User: The target is a type II toxin-antitoxin system RelE/ParE family toxin from Cyanobacteriota, and the binder is a nanobody.

Target sequence: MIKYQIKFKSSTAKEFKNLPSNIQKRVGEVLEKMRENPRISGVIKLQGDDKLYRIKVGDYRLVFEIDDSEKLIRITRVRHRQDVYKK

Starting nanobody: QVQLQESGGGLVQAGGSLRLSCTTSGFLSSGDAISWFRQAPGEEREFVGAIIWSLDLTDYADSVKGRFTISRDNAKNTFYLQMNSLKTEDTAVYYCAKTGYFRMTSNPDEYDYWGQGTQVTVSS

Predicted complex (target, then binder):
């Protein structure tokens, strides 16, 4: 069974690097689970966007796109809940 | 435990290219981060870039972004730093380093394992 591949945008890679160490670990573990099945418990589809999903990790939010045909998860934001609506 | 060894350093003209290798031995978890740092004489170690290969997650210092690329071989025991469009300010000893599970940081004090370094000298 082919797992999903993860892809970060450049800006999102920096967001990950700047996370607290315990949050980096938890996000990494969530992403490993999502490679098997991107729609794990807690994943919510965002209203009004064509393929955006969100999951909570503590006070942080992981926002991503799922491309089932390419088996690809594109990570678009990793931000504190206070900042997730800022563009 | 984990041992890291860099190779591929040398003398190159400005504008040229060079590929460094970081050969790993011992146990590596798929979530471990491998990073490249560099240190010029009299300077502190400077973050160059990092990869967590299980997530295909890379990040680079602004000073090298677009010119340097980190990759991994198919045998999964060697990481590369491809350096293009080299400048004299890229002259330094380059180190690869490893830190813990899913930890990516530009702070060299958080890295547990270091290679011995390889010299890169860029001449004008």
């Amino acid at each position: 069974m082919i797992k999903y591949q993860i892809k970060f945008k450049s800006s999102t890679a920096k967001e990950f690097k700047n996370l607290p160490s315990n949050i980096q670990k938890r996000v990494g573990e969530v992403l490993e689970k999502m490679r098997e099945n991107p729609r794990i418990s807690g994943v919510i589809k965002l209203q009004g966007d064509d393929k955006l999903y969100r999951i909570k990790v503590g006070d942080y939010r992981l926002v991503f796109e799922i491309d089932d045909s390419e088996k690809l998860i594109r990570i678009t934001r990793v931000r504190h809940r206070q900042d997730v609506y800022k563009k | 435990q984990v041992q890291l060894q860099e190779s591929g350093g040398g003398l190159v003209q400005a504008g040229g290219s060079l590929r460094l290798s970081c050969t790993t031995s011992g146990f590596l978890s798929s979530g471990d981060a491998i990073s490249w740092f560099r240190q010029a004489p009299g300077e502190e170690r400077e973050f160059v870039g990092a990869i967590i290969w299980s997530l295909d997650l890379t990040d680079y210092a602004d000073s090298v972004k677009g010119r340097f690329t980190i990759s991994r071989d198919n045998a999964k025991n060697t990481f590369y730093l491809q350096m293009n469009s080299l400048k004299t300010e890229d002259t330094a000893v380059y180190y690869c380093a490893k830190t813990g599970y899913f930890r990516m940081t530009s702070n060299p004090d958080e890295y547990d394992y270091w290679g011995q370094g390889t010299q890169v000298t860029v001449s004008s």

How does the starting design sit?

Expert: It lies mainly against the target's helices. Numbering sequentially along each chain, CDR2 residues I52, L55 and L57 cover a hydrophobic patch of target F8, A13, F16 and L31, while binder D59 pairs with target K14 and K17. In CDR3, Y101 through M104 rest on target F16, K17 and the helical face from S21 to E32.

All structures and binding changes here are computed predictions, unconfirmed by measurement.

User: What happens with D59→K/R103→Y?

Expert: This mutant is far inferior by the score to the start, which is the running best. D59 forms salt bridges with target K14 and K17, and R103 hydrogen-bonds to target Q24. The mutant has no reliable pose. A lysine facing two lysines probably repels them, though the tyrosine may also contribute.

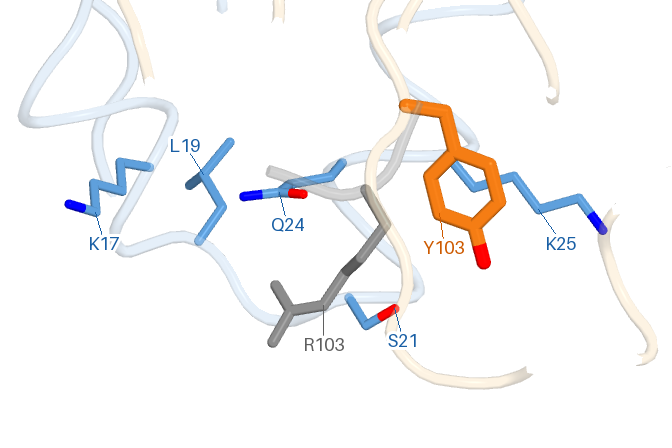
R103→Y near target S21 and Q24, with the old side chain gray, the new one orange and target residues blue. Only one of the repeated predictions is pictured each time, with dashes for its possible hydrogen bonds; only those that persist from model to model count as bonds in the text.

User: And S54→N/L55→H?

Expert: It is inferior by the score. S54 hydrogen-bonds to target E32 and R35, whereas N54 only grazes R35. Histidine trades leucine's packing on target L31 for contact with R35 and a hydrogen bond to E32, perhaps a poor exchange beside a hydrophobic patch.

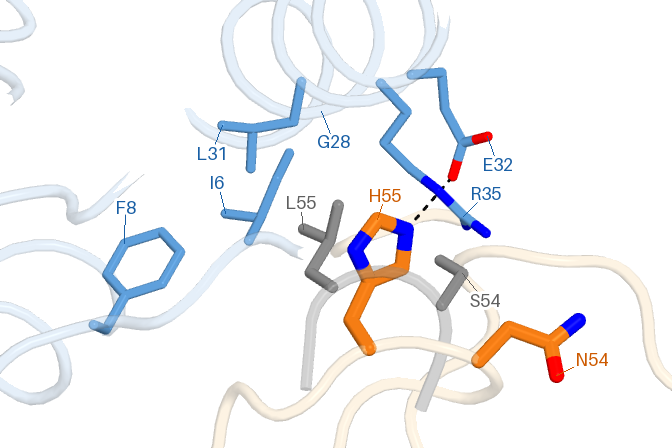
S54→N/L55→H with target L31, E32 and R35.

User: How about S54→D/M104→T?

Expert: By the score it is far inferior, and its placement is uncertain. Aspartate would put a negative charge beside target E32, and threonine may be too short to replace methionine against target F16 and K17.

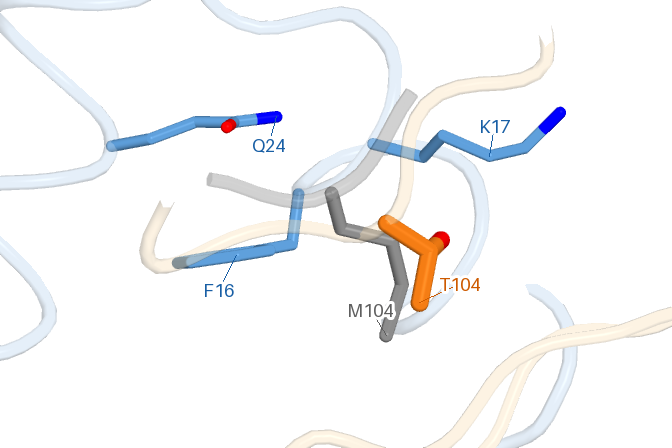
M104→T laid onto the earlier pose, beside target F16, K17 and Q24.

User: What about Y101→G/F102→W/M104→R?

Expert: That is far inferior by the score. Originally, Y101 and F102 lie along the target helix bearing K25, G28 and E29, but the new contacts cannot be trusted. Glycine may loosen CDR3, and arginine would bring positive charge toward target K17.

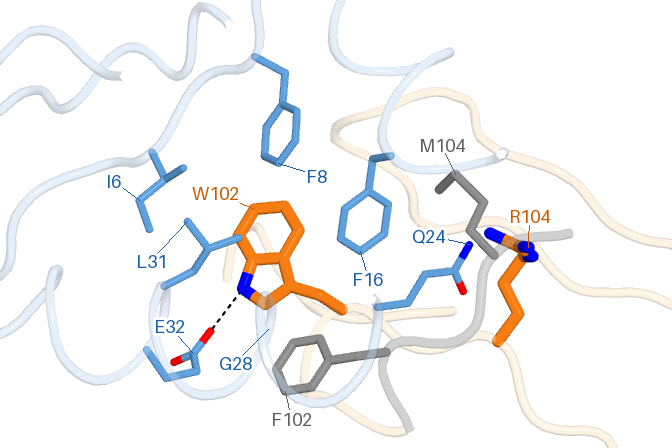
F102→W/M104→R with target F16, Q24, G28 and E32.

User: And L55→I/Y101→A/F102→W?

Expert: It is about level by the score, so the running best stays. I55 retains contact with target L31 and adds I6. A101 gives up most of tyrosine's packing, while W102 keeps phenylalanine's contacts and reaches target K25. The ring at 101 seems dispensable, although gains and losses could be cancelling.

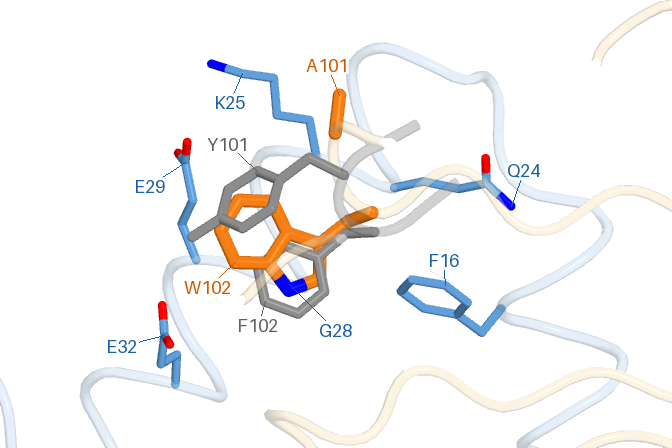
Y101→A/F102→W with target K25, G28, E29 and E32.

User: What does L55→S/F102→Y/M104→Y do?

Expert: The score puts it far inferior, and no dependable pose emerges. All three original side chains pack against the target. Serine removes hydrophobic bulk beside target L31, and Y104 may be too large for the site at target F16.

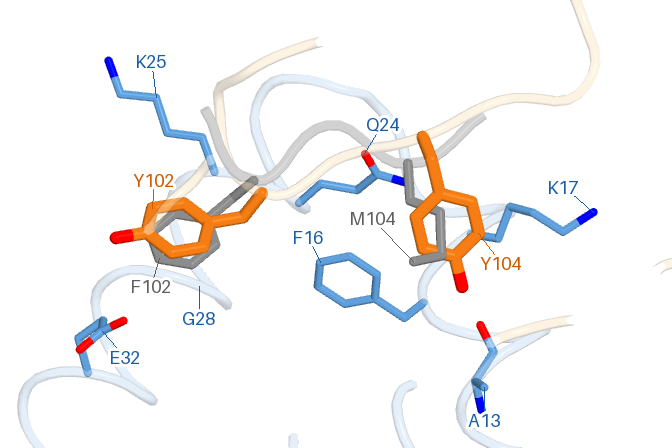
F102→Y/M104→Y overlaid on the earlier pose, with target F16, K17 and G28.

User: And F102→Y/T105→I?

Expert: This one is inferior by the score. The ring at 102 stays on target G28 and E32 but exchanges E29 for K25, while position 105 remains peripheral. Binder D59 loses its salt bridge to target K14, and R103 its hydrogen bond to target Q24, which may explain the decline.

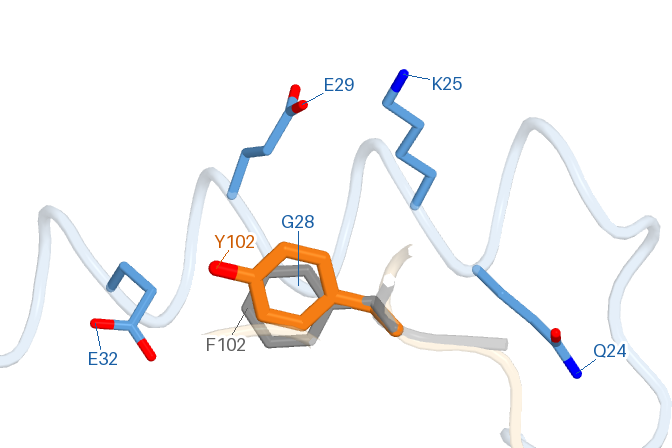
F102→Y with target K25, G28, E29 and E32.

User: How does S30→M/S54→N/R103→I fare?

Expert: It is far inferior by the score, with no trustworthy placement. S30, in CDR1, only brushes target E32, but S54 and R103 both make hydrogen bonds. Isoleucine's side chain cannot replace arginine's bond to target Q24, which is one possible cause.

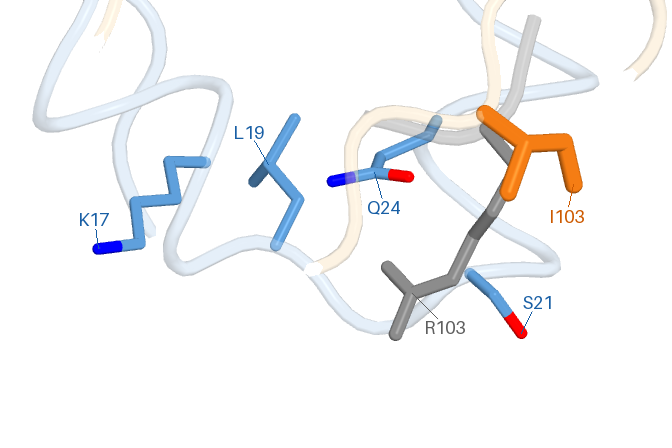
R103→I with target S21 and Q24.

User: What about S54→N/D59→Q/F102→H?

Expert: The mutant is inferior by the score. N54 preserves serine's hydrogen bonds, and H102 bonds to target E32 but leaves E29. Neutral Q59 still touches target K14 and K17 without the salt bridges, suggesting that contact alone does not replace charge pairing.

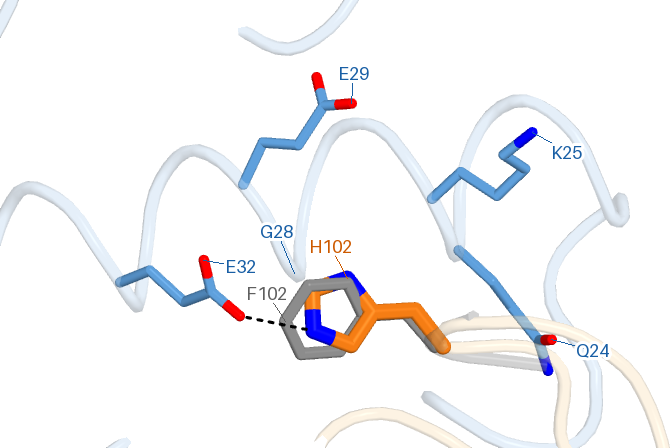
F102→H with target G28, E29 and E32.

User: And D56→E/M104→S?

Expert: Far inferior by the score, and the pose is unresolved. D56, in CDR2, scarcely reaches target I6, and glutamate keeps its charge. Losing methionine's bulk against target F16 and K17 seems the likelier cause, though neither edit is isolated.

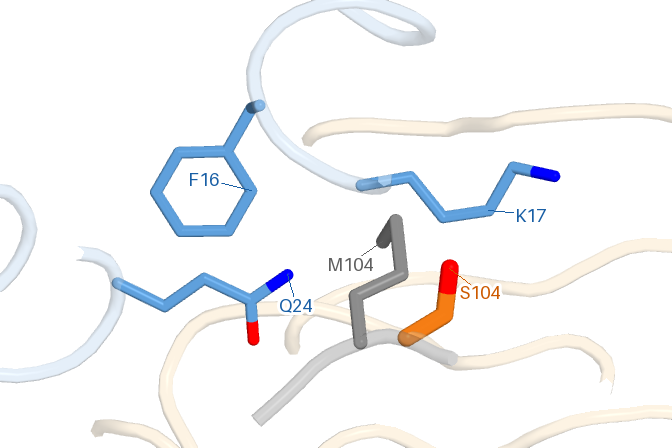
M104→S placed on the earlier pose, near target F16, K17 and Q24.

User: What comes of D56→Y/Y101→I/F102→L?

Expert: It ranks far inferior by the score. Both aromatic rings on the target helix become branched aliphatic side chains, and the new contacts are uncertain. Target G28 has no side chain, leaving a flat surface that may suit a ring at 102 better than leucine.

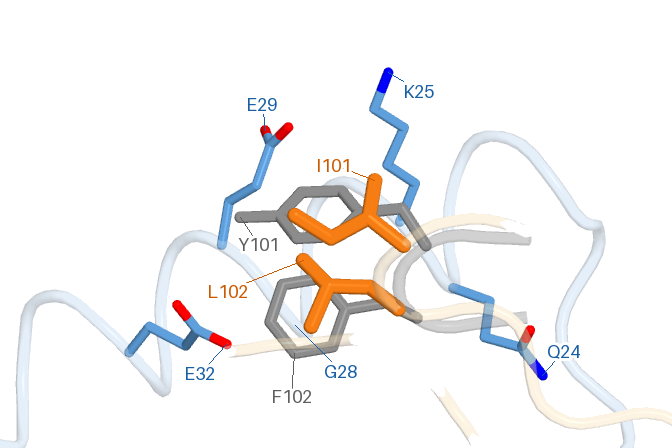
Y101→I/F102→L with target K25, G28 and E29.

User: And S54→N/L55→K/S106→R?

Expert: By the score this is far inferior, without a credible pose. Lysine would put a charge where leucine meets hydrophobic target L31. S106, in CDR3, lightly touches target K17, so arginine there may be repelled.

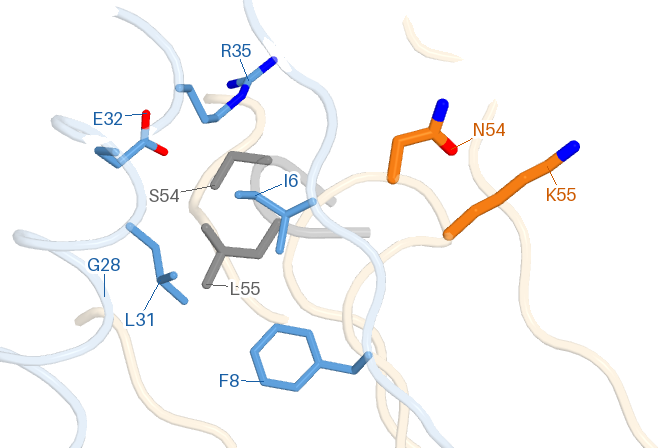
S54→N/L55→K laid onto the earlier pose, with target L31, E32 and R35.

User: How about L55→G/R103→K?

Expert: It is far inferior by the score and cannot be placed reliably. Glycine removes the side chain that covers target L31. Lysine keeps arginine's charge but may not reproduce its contacts with target S21 and Q24.

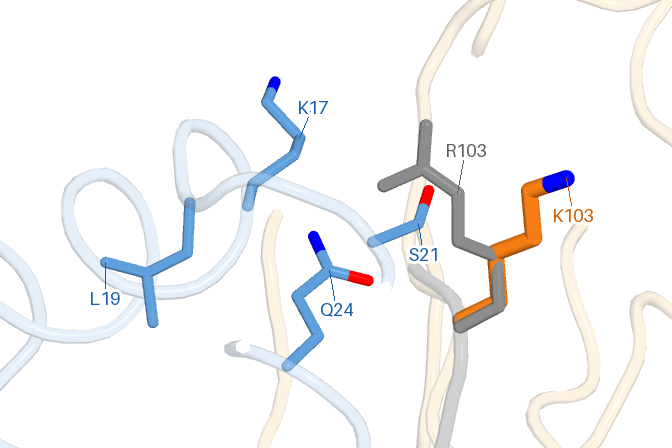
R103→K with target S21 and Q24.

User: And D59→V/F102→Q?

Expert: That pair is inferior by the score. Valine rests on target A13 and K17 but cannot form aspartate's salt bridges. Q102 stays on target G28 and replaces packing with hydrogen bonds to E32 and the E29 backbone, apparently without making up the losses.

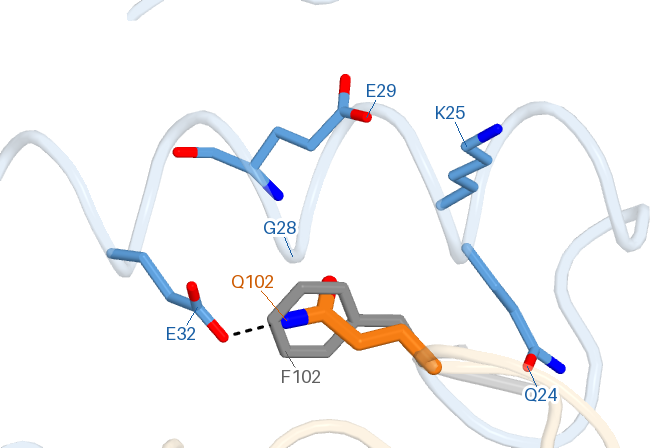
F102→Q with target G28, E29 and E32.

User: What about D59→Q/F102→T?

Expert: The result is far inferior by the score, with uncertain contacts. It removes both the charge facing the target lysines and the ring over target G28. The earlier mutant with Q59 suffers less, hinting that small, branched threonine covers the helix poorly.

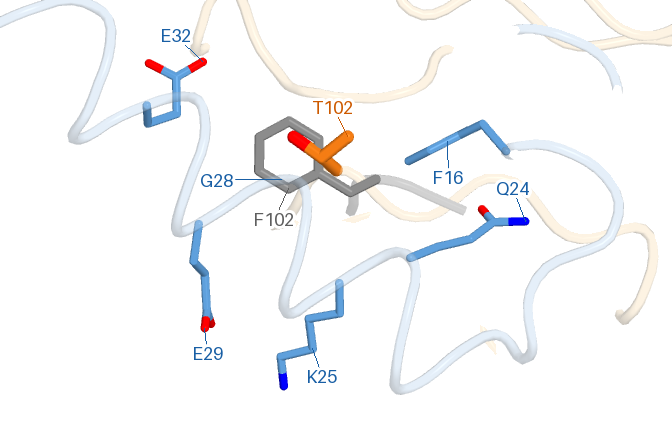
F102→T with target K25, G28 and E32.

User: And Y101→P/M104→L?

Expert: This mutant is superior by the score and becomes the running best. L104 keeps methionine's packing on target F16 and K17 and its backbone hydrogen bond to Q24. P101 only skims target K25, where tyrosine packed, and framework hydrogen bonds to target S10 and K14 disappear. The contacts do not explain the gain, but proline and leucine may make the loop less flexible and so cheaper to hold in place.

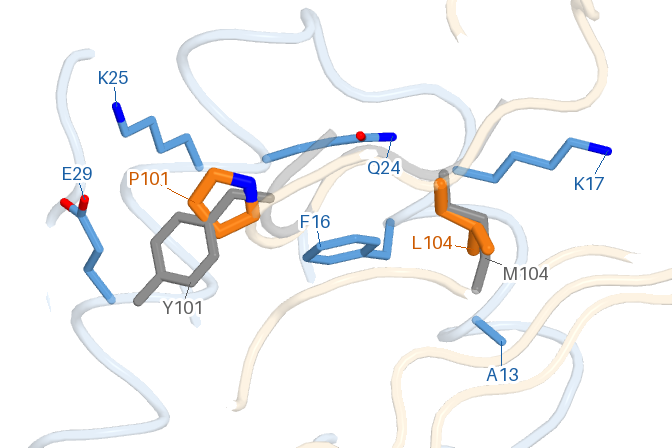
Y101→P/M104→L with target F16, K17, Q24 and K25.

User: What does L57→M/L104→F do?

Expert: Against the new running best, it is far inferior by the score. M57 still meets target F8, A13 and F16, and F104 keeps leucine's partners. Binder R103 loses its bond to target Q24, while D56 gains a salt bridge to target K7. These shifts hardly explain so large a drop, though the new shapes may fit less well.

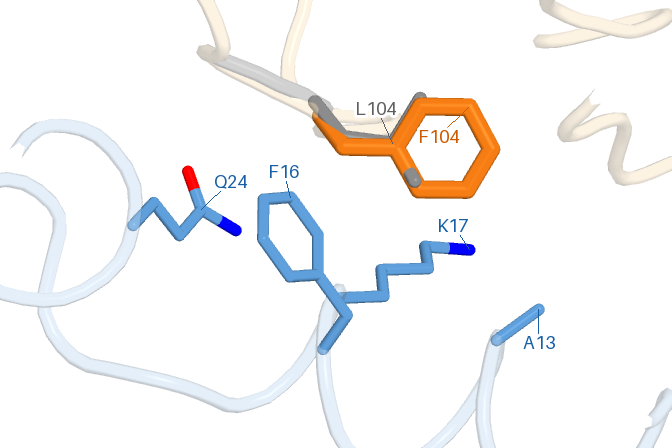
L104→F with target A13, F16, K17 and Q24.

User: And G31→R/W53→S/S54→R?

Expert: By the score it is superior, and all three edits carry forward. Binder G31, in CDR1, has no steady contact, but R31 forms a salt bridge with target E32. R54 turns serine's hydrogen bond to E32 into a salt bridge too, despite lying near positive target R35. Position 53 makes no lasting contact either way, and binder L55 gains packing on target F16 and G28. Charge pairing plausibly helps, but the edits' shares cannot be separated.

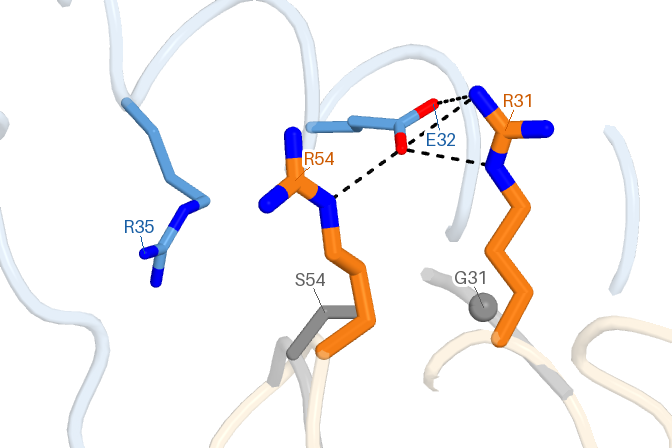
G31→R/S54→R with target E32 and R35.

User: How about A33→T/T58→L?

Expert: It is superior by the score and takes over as the running best. Position 33, in CDR1, has no steady target contact before or after, and 58, in CDR2, still just grazes target A13. Elsewhere, binder S106 gains a hydrogen bond to target K17, D59 shifts its packing to target K14, and binder D62 loses its salt bridge there. The edited residues' contacts offer no explanation, so the effect may be indirect.

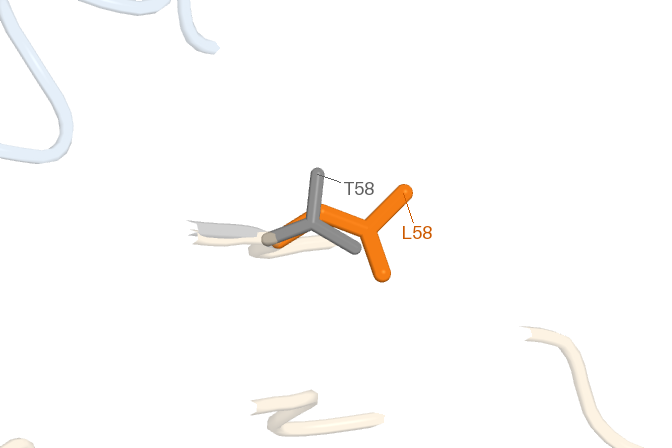
T58→L, with no target residue close enough to draw.

User: Which design is best overall?

Expert: The one carrying G31→R/A33→T/W53→S/S54→R/T58→L/Y101→P/M104→L. It is far superior to the start by the score, and its interface is predicted with confidence.

Final sequence: QVQLQESGGGLVQAGGSLRLSCTTSGFLSSRDTISWFRQAPGEEREFVGAIISRLDLLDYADSVKGRFTISRDNAKNTFYLQMNSLKTEDTAVYYCAKTGPFRLTSNPDEYDYWGQGTQVTVSS

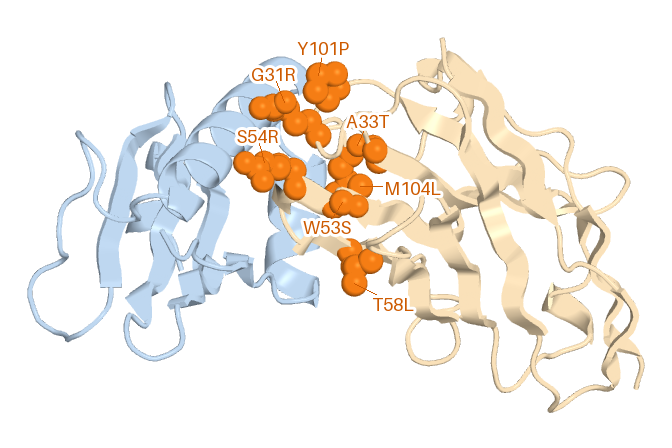
The whole final complex, with the target pale blue, the binder pale orange and side chains that differ from the start as orange spheres.

User: What does this target want from a binder?

Expert: The predictions favor a hydrophobic centre flanked by matched charges, though every preference is inferred from combined edits. Leucines at binder 55, 57 and 104 cover the patch around target F8, F16 and L31, with isoleucine apparently tolerated at 55. Phenylalanine at 102, or possibly tryptophan, suits the flat surface at target G28, while 101 needs no ring and accepts proline.

Around that centre, they favor aspartate at 59 for target K14 and K17, arginines at 31 and 54 for target E32, and arginine at 103 for target S21 and Q24. They disfavor neutralizing or reversing the charge at 59, polar or tiny residues at 55, small or polar replacements at 102, and short polar, charged or aromatic side chains at 104.